# Designing a minibinder for ribosome-binding factor A

A loop phenylalanine is the lone aromatic residue in the site this 66-residue minibinder covers on ribosome-binding factor A from Chloroflexus aurantiacus. Around it lie threonine-bearing strands and a polar helix.

Target sequence: MAKHRLQQVADTMQRVLGDVIQKELKDPRVGFATVTGVEVSADLQHAKVRISVMGSPEEREAAMAALQRARGFLRKRVAEEMSYMRFVPELHLIQDTSLDYTMHMDEVFRAIQHERLVNPPKLDDEQ

Starting binder: SPRAERYREMYRLIYLHFRALFLRQKKPKESQIRKLEEMLEEALRSGGKEEPRELFRKMARYFNNN

Here is the predicted structure of the unmutated complex.
């Protein structure tokens, strides 16, 4: 199977899992969780699902625990939405912590945005 | 009102969260950031009537489909 098809499967899984997490999980501890990437093994047996959670460290931990408890439901929903596949990868939910580094940089962006509100640049005329 | 101010702060935090996610991608597009800005401005114009959870869901769906 070509790598292009594996990427298409991963992209579809990301869309499906994202929608299910946002619309169908009822556990309030899931909070503000987003699928940020999916990687599918070449044999289609395993999928790494990267999840970023907005919140305190305690809230992020609780969200990941809630998502781990829901893993079977998530896999079932992927199977239902991707029924054209003969098998469904096992889901490995992994916290995406790289955004914590990016959120530190957001303190810098907040300072820049405050400056934009006081002294706004011309965004469409950037040369 | 205090609730509306808290909601507007949440709208901005949600926007910054997804902005950071798009900018982390290999080839971020200006149109993606503009779309997030449109959703933020719409939420701000609601005067605190849009639930932050709903804004989050909209931006998350956009991120996962683009």
């Amino acid at each position: 199977m070509a790598k292009h098809r594996l990427q298409q499967v991963a992209d579809t899984m990301q869309r499906v899992l994202g929608d299910v997490i946002q619309k169908e999980l009822k556990d309030p501890r899931v909070g503000f969780a987003t699928v940020t990437g999916v990687e599918v093994s070449a044999d289609l047996q395993h999928a790494k699902v990267r999840i970023s959670v907005m919140g305190s460290p305690e809230e992020r931990e609780a969200a990941m625990a809630a998502l781990q408890r829901a893993r079977g439901f998530l896999r079932k929903r992927v199977a239902e939405e991707m029924s054209y596949m003969r098998f469904v990868p096992e889901l490995h939910l992994i916290q995406d912590t790289s955004l914590d580094y990016t959120m530190h940089m957001d303190e810098v962006f907040r300072a820049i945005q405050h400056e934009r509100l006081v002294n706004p640049p011309k965004l469409d005329d950037e040369q | 009102s205090p609730r509306a101010e808290r909601y507007r702060e949440m709208y901005r935090l949600i926007y910054l969260h997804f902005r950071a996610l798009f900018l982390r991608q290999k080839k971020p597009k200006e149109s993606q950031i503009r779309k997030l800005e449109e959703m933020l401005e719409e939420a701000l114009r609601s005067g605190g009537k849009e639930e932050p959870r709903e804004l989050f869901r909209k931006m998350a769906r956009y991120f996962n489909n683009n």

All structures and binding outcomes here are computed predictions, not measurements. Each variant is built on the current lead, and its substitutions carry forward only if predicted binding improves. Residues belong to the binder unless marked as the target's.

## Helix 3 and the polar contacts

What do L to E at position 16 and R to F at position 61 do to binding?

Predicted binding stays about level. Position 16 makes no lasting contact either way. F61 trades a salt bridge with target D19 for packing, a loss perhaps offset by removing a positive charge near target K23.

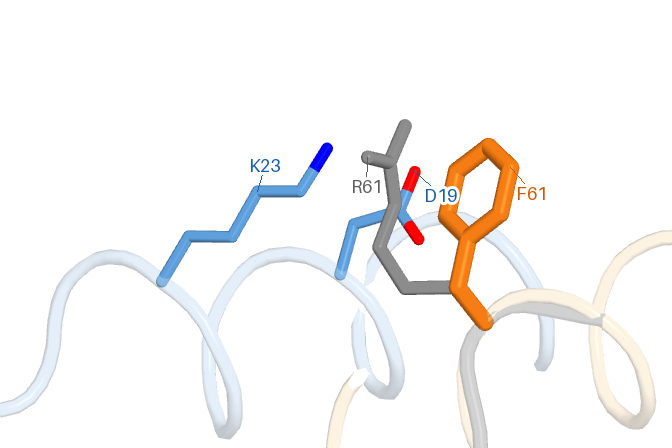
R (gray) to F (orange) at position 61, with target D19 and K23 in blue. In every panel, a dashed line is a polar contact in that particular model; a bond that most other predictions lack is treated as absent in the text.

Would F to H at position 56 and N to H at position 65 outperform the current lead?

Yes, binding is predicted to improve, and both carry forward. H56 still packs against target F32 and A33 but adds a hydrogen bond to target T34, while H65 adds one to target D19. Histidine can both pack and bond, though either substitution could explain the gain.

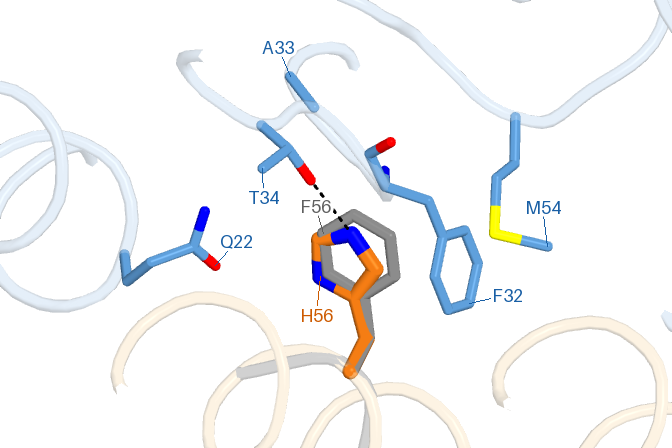
F to H at position 56, with target F32, A33 and T34.

How would binding shift with R to E at position 24 and H to N at position 65?

It is expected to weaken sharply. E24 rests against target Y101, giving up arginine's salt bridge to target D96 and hydrogen bond to target S98. An acid probably suits this acidic neighborhood poorly. N65 also loses the bond to target D19.

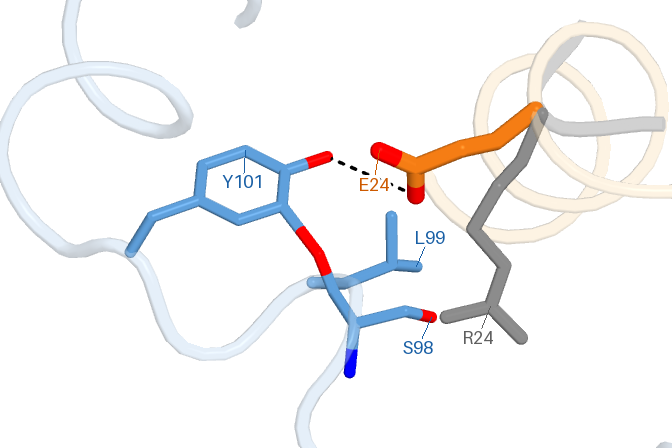
R to E at position 24, with target S98, L99 and Y101.

What follows from P to Q at position 52 and H to W at position 65?

Modelled binding erodes. Q52 adds a hydrogen bond to target R116, but W65 loses the one to target D19, and F63 leaves target T36. Tryptophan's bulk may unsettle this end of the helix.

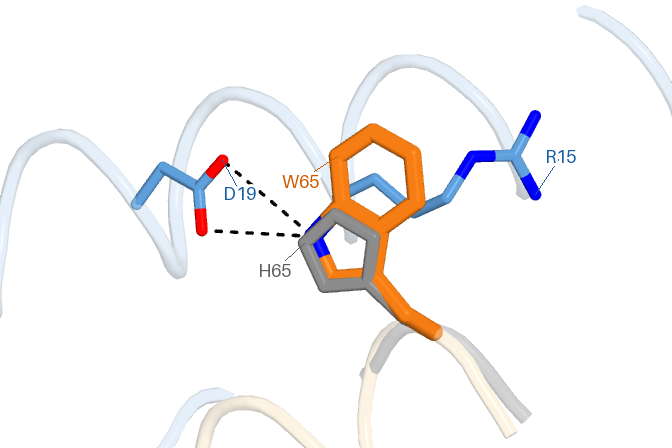
H to W at position 65, with target R15 and D19.

## Helix 1 and the end of helix 3

True or false: L to Y at position 21 with H to N at position 65 beats the current lead?

False, it is predicted to underperform. Y21 hydrogen-bonds to target S52 and D96, but the binder shifts and R24 loses its salt bridge, suggesting competition for that aspartate. N65 again lacks the bond to target D19.

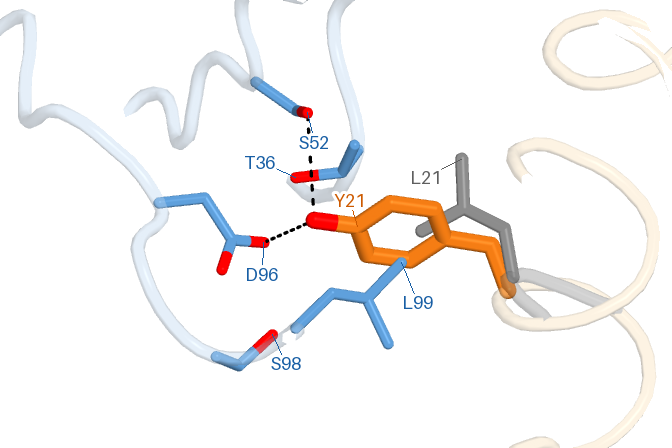
L to Y at position 21, with target T36, S52, D96 and L99.

How would binding respond to R to W at position 6 and R to Y at position 24?

It is predicted to weaken. W6 reaches target P121, but Y24 only grazes target L99. The new packing apparently cannot replace arginine's bonds to target D96 and S98.

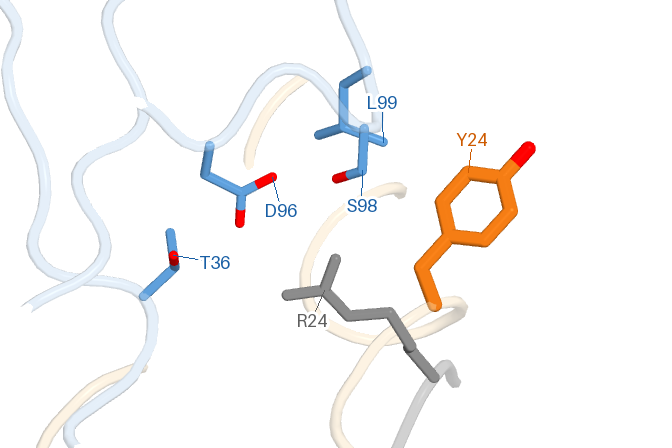
R to Y at position 24, with target D96, S98 and L99.

What is the effect of R to N at position 61 and N to R at position 64?

Computed binding falls steeply. R64 takes over the salt bridge to target D19 but abandons target Q14. The binder moves, and H56, A60 and H65 each lose packing, so relocating the charge may unseat helix 3.

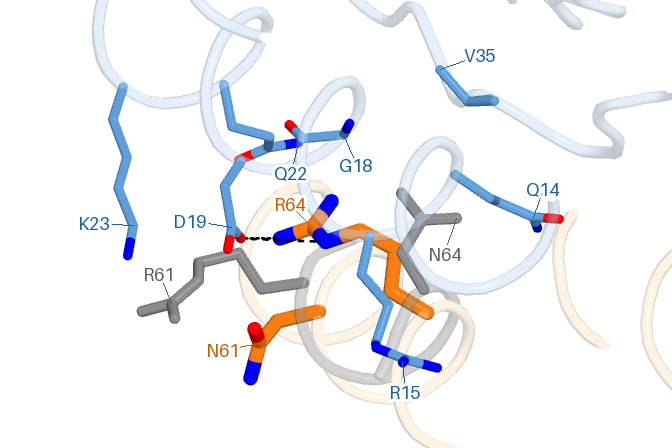
R to N at position 61 and N to R at position 64, with target Q14, G18 and D19.

Would L to R at position 13 and F to M at position 18 outdo the current lead?

Yes, predicted binding strengthens, and both are kept. R13 lies against target M54, which leucine only brushed, and M18 maintains contact with target T34. Flexible methionine may help the binder resettle, as L21 gains target T34 and S52, but neither substitution is tested alone.

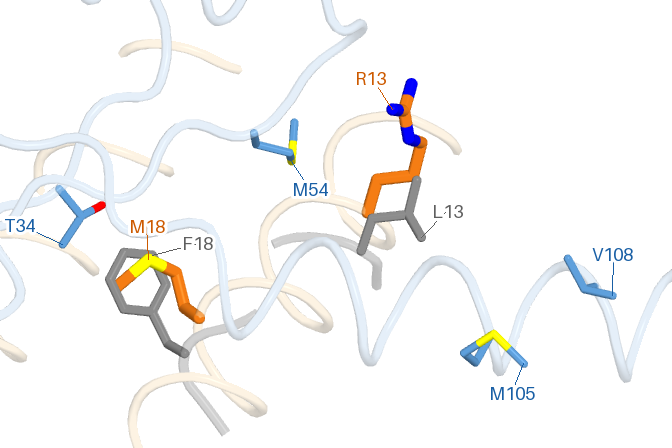
L to R at position 13 and F to M at position 18, with target T34 and M54.

## The middle of helix 3

Where would binding go with R to L at position 24 and A to Y at position 60?

It is expected to drop greatly. L24 cannot form a salt bridge with target D96. Y60 reaches target G18 and V35, but H56 and R61 lose packing, as though the ring pries its neighbors away.

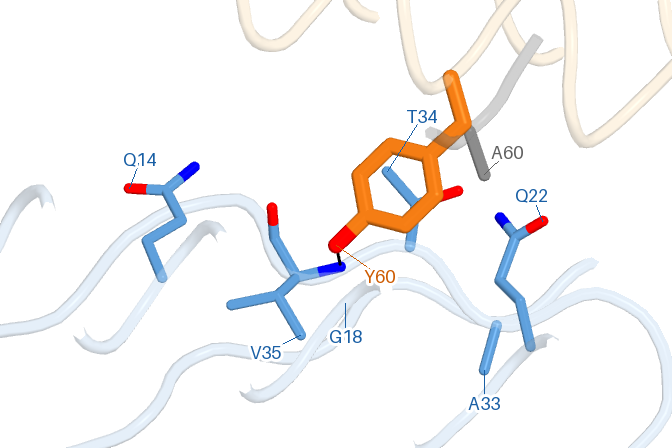
A to Y at position 60, with target G18, Q22, T34 and V35.

How do I to V at position 14 and A to Q at position 60 change binding?

They erode predicted binding. V14 retains target F32 and M54. Q60 adds target G18, but the binder shifts, parting H17 from target L99 and R61 from target Q22 and K23. Extra bulk again seems unwelcome.

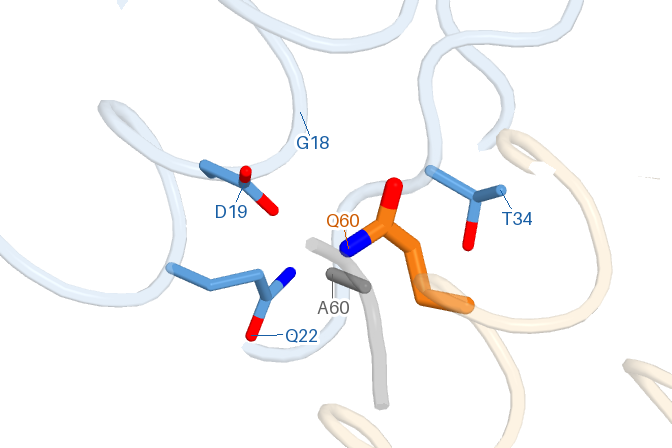
A to Q at position 60, with target G18, Q22 and T34.

True or false: R to Y at position 53 with A to G at position 60 outperforms the current lead?

False, modelled binding is far weaker. Y53 loses the hydrogen bond to the target's G31 backbone. Glycine removes the methyl group that fitted against target Q22 and T34, and may also loosen the helix.

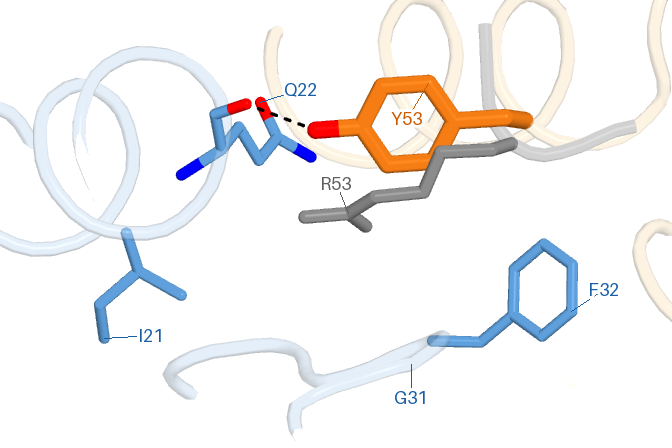
R to Y at position 53, with target G31 and F32.

How would binding shift with H to D at position 56 and R to Q at position 57?

It is predicted to weaken greatly. Q57 preserves arginine's contacts with target Q22, whereas D56 loses the bond to target T34 and packing against target A33. That makes position 56 the likelier cause.

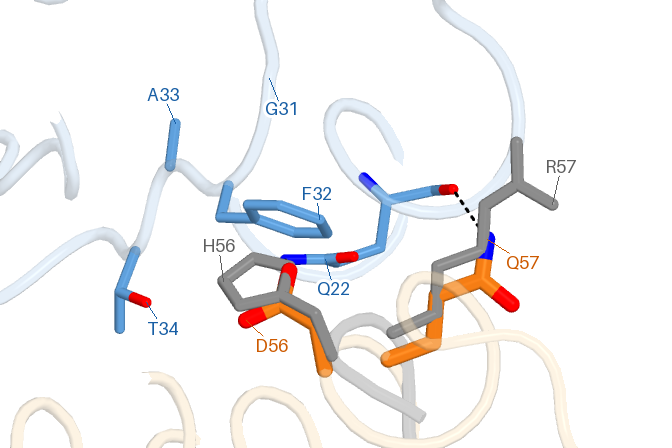
H to D at position 56 and R to Q at position 57, with target Q22, A33 and T34.

What do R to Q at position 53 and H to F at position 56 do?

They reduce computed binding. Q53 still bonds to target G31, though without a positive charge. F56 packs but cannot hydrogen-bond to target Q22 or T34, suggesting that histidine's ring nitrogens matter.

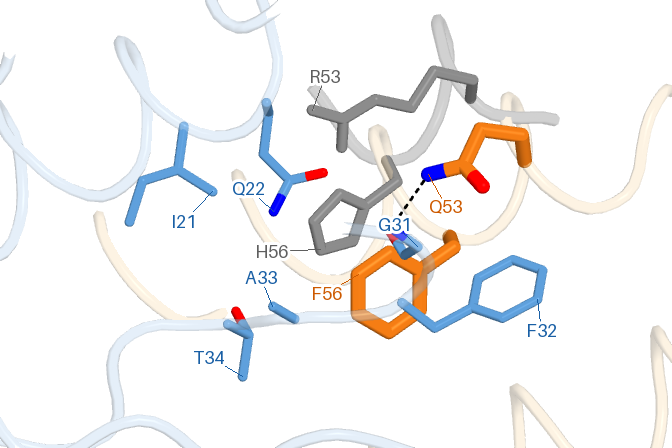
R to Q at position 53 and H to F at position 56, with target Q22, G31 and T34.

Would R to Y at position 53 and R to P at position 61 beat the current lead?

No, weaker binding is predicted. Y53 bonds to the target backbone at Q22 instead of G31. P61 loses the salt bridge to target D19 and, lacking a backbone amide hydrogen, may disturb the helix.

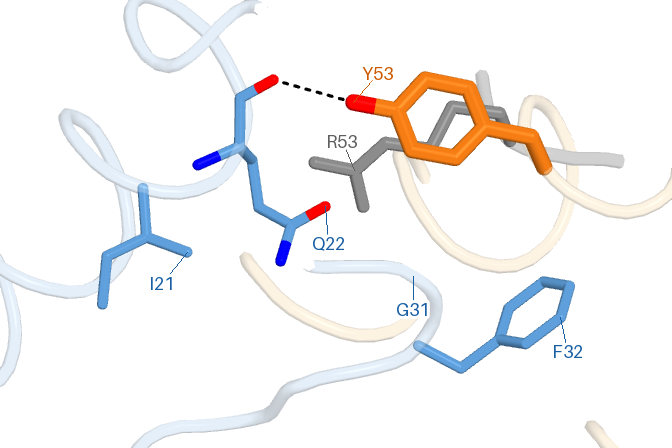
R to Y at position 53, with target Q22 and G31.

## Across both binding helices

How would binding respond to M to I at position 10 and R to K at position 53?

It is expected to hold about steady. I10 only skims target F32, where methionine packed. K53 keeps both the positive charge and the bond to target G31, so lysine seems an adequate substitute.

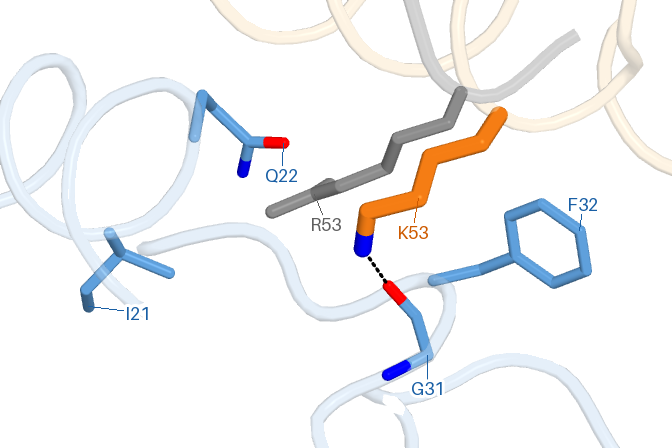
R to K at position 53, with target G31 and F32.

What follows from R to K at position 13 and H to Y at position 17?

Predicted binding hardly changes. K13 stays against target M54. Y17 adds a bond to the target's V53 backbone and touches target M103, gains perhaps cancelled as L21 leaves target S52 and P52 leaves target F32.

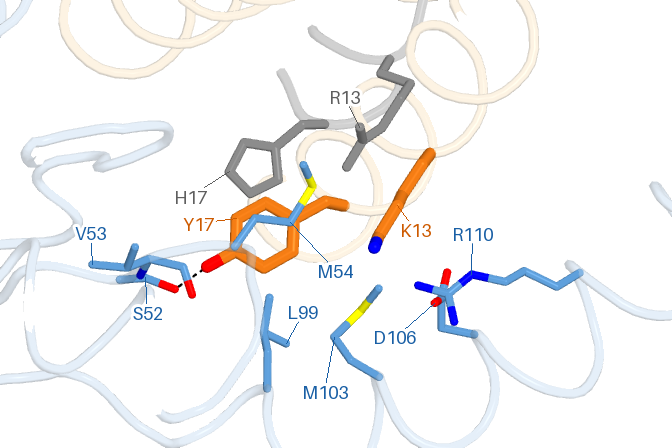
R to K at position 13 and H to Y at position 17, with target V53, M54 and M103.

True or false: R to V at position 57 with A to K at position 60 outdoes the current lead?

False, predicted binding is much weaker. V57 loses the bond to the target's Q22 backbone. K60 bonds to target Q22 and the A33 backbone, but R61 loses its salt bridge and packing. A long side chain probably crowds the space where alanine fits.

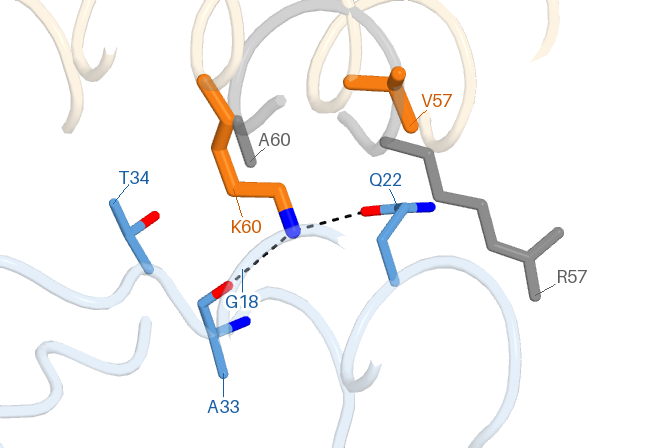
R to V at position 57 and A to K at position 60, with target Q22, A33 and T34.

How would binding shift with R to A at position 57 and H to A at position 65?

It is expected to stay about the same. A57 still touches target Q22 but loses the bond to its backbone, and A65 lets go of target R15 and D19. The contacts do not explain why these losses cost so little.

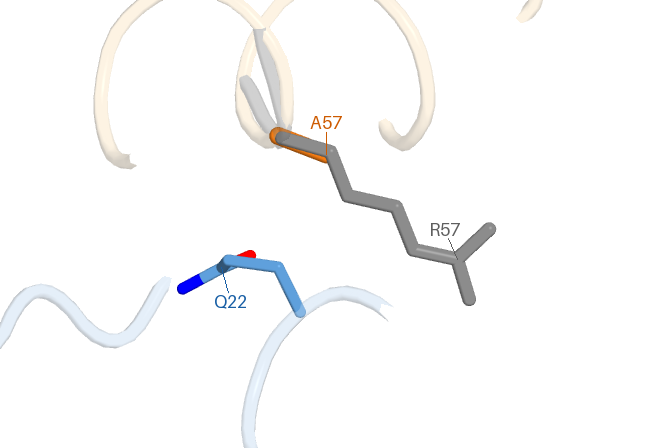
R to A at position 57, with target Q22.

## The whole interface

The best design carries R13, M18, H56 and H65, and is predicted to bind far better than the starting binder, through a confidently modelled interface.

Final binder: SPRAERYREMYRRIYLHMRALFLRQKKPKESQIRKLEEMLEEALRSGGKEEPRELHRKMARYFNHN

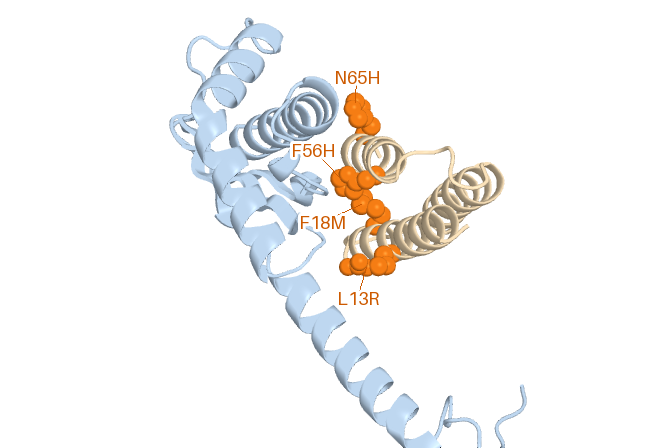
The final complex, with the target pale blue, the binder pale orange and the substituted side chains as orange spheres.

On helix 1, the predictions favor arginine at position 24, paired with target D96, and leucine at 21, packed against target T34, T36 and L99. Methionine at 18 together with a long basic residue at 13 suits target T34 and M54, while position 17 accepts histidine or tyrosine.

On helix 3, they favor histidine at 56, packing against target F32 while bonding to target Q22 and T34, alanine at 60, and arginine or lysine at 53 to reach the target's G31 backbone. Positions 57 and 65 tolerate alanine together.

Although every substitution comes paired with another, the predictions argue against replacing R24, putting glycine or a bulky residue at 60, placing an acid at 56, or moving the arginine from 61 to 64. New contacts tend not to help when they displace their neighbors.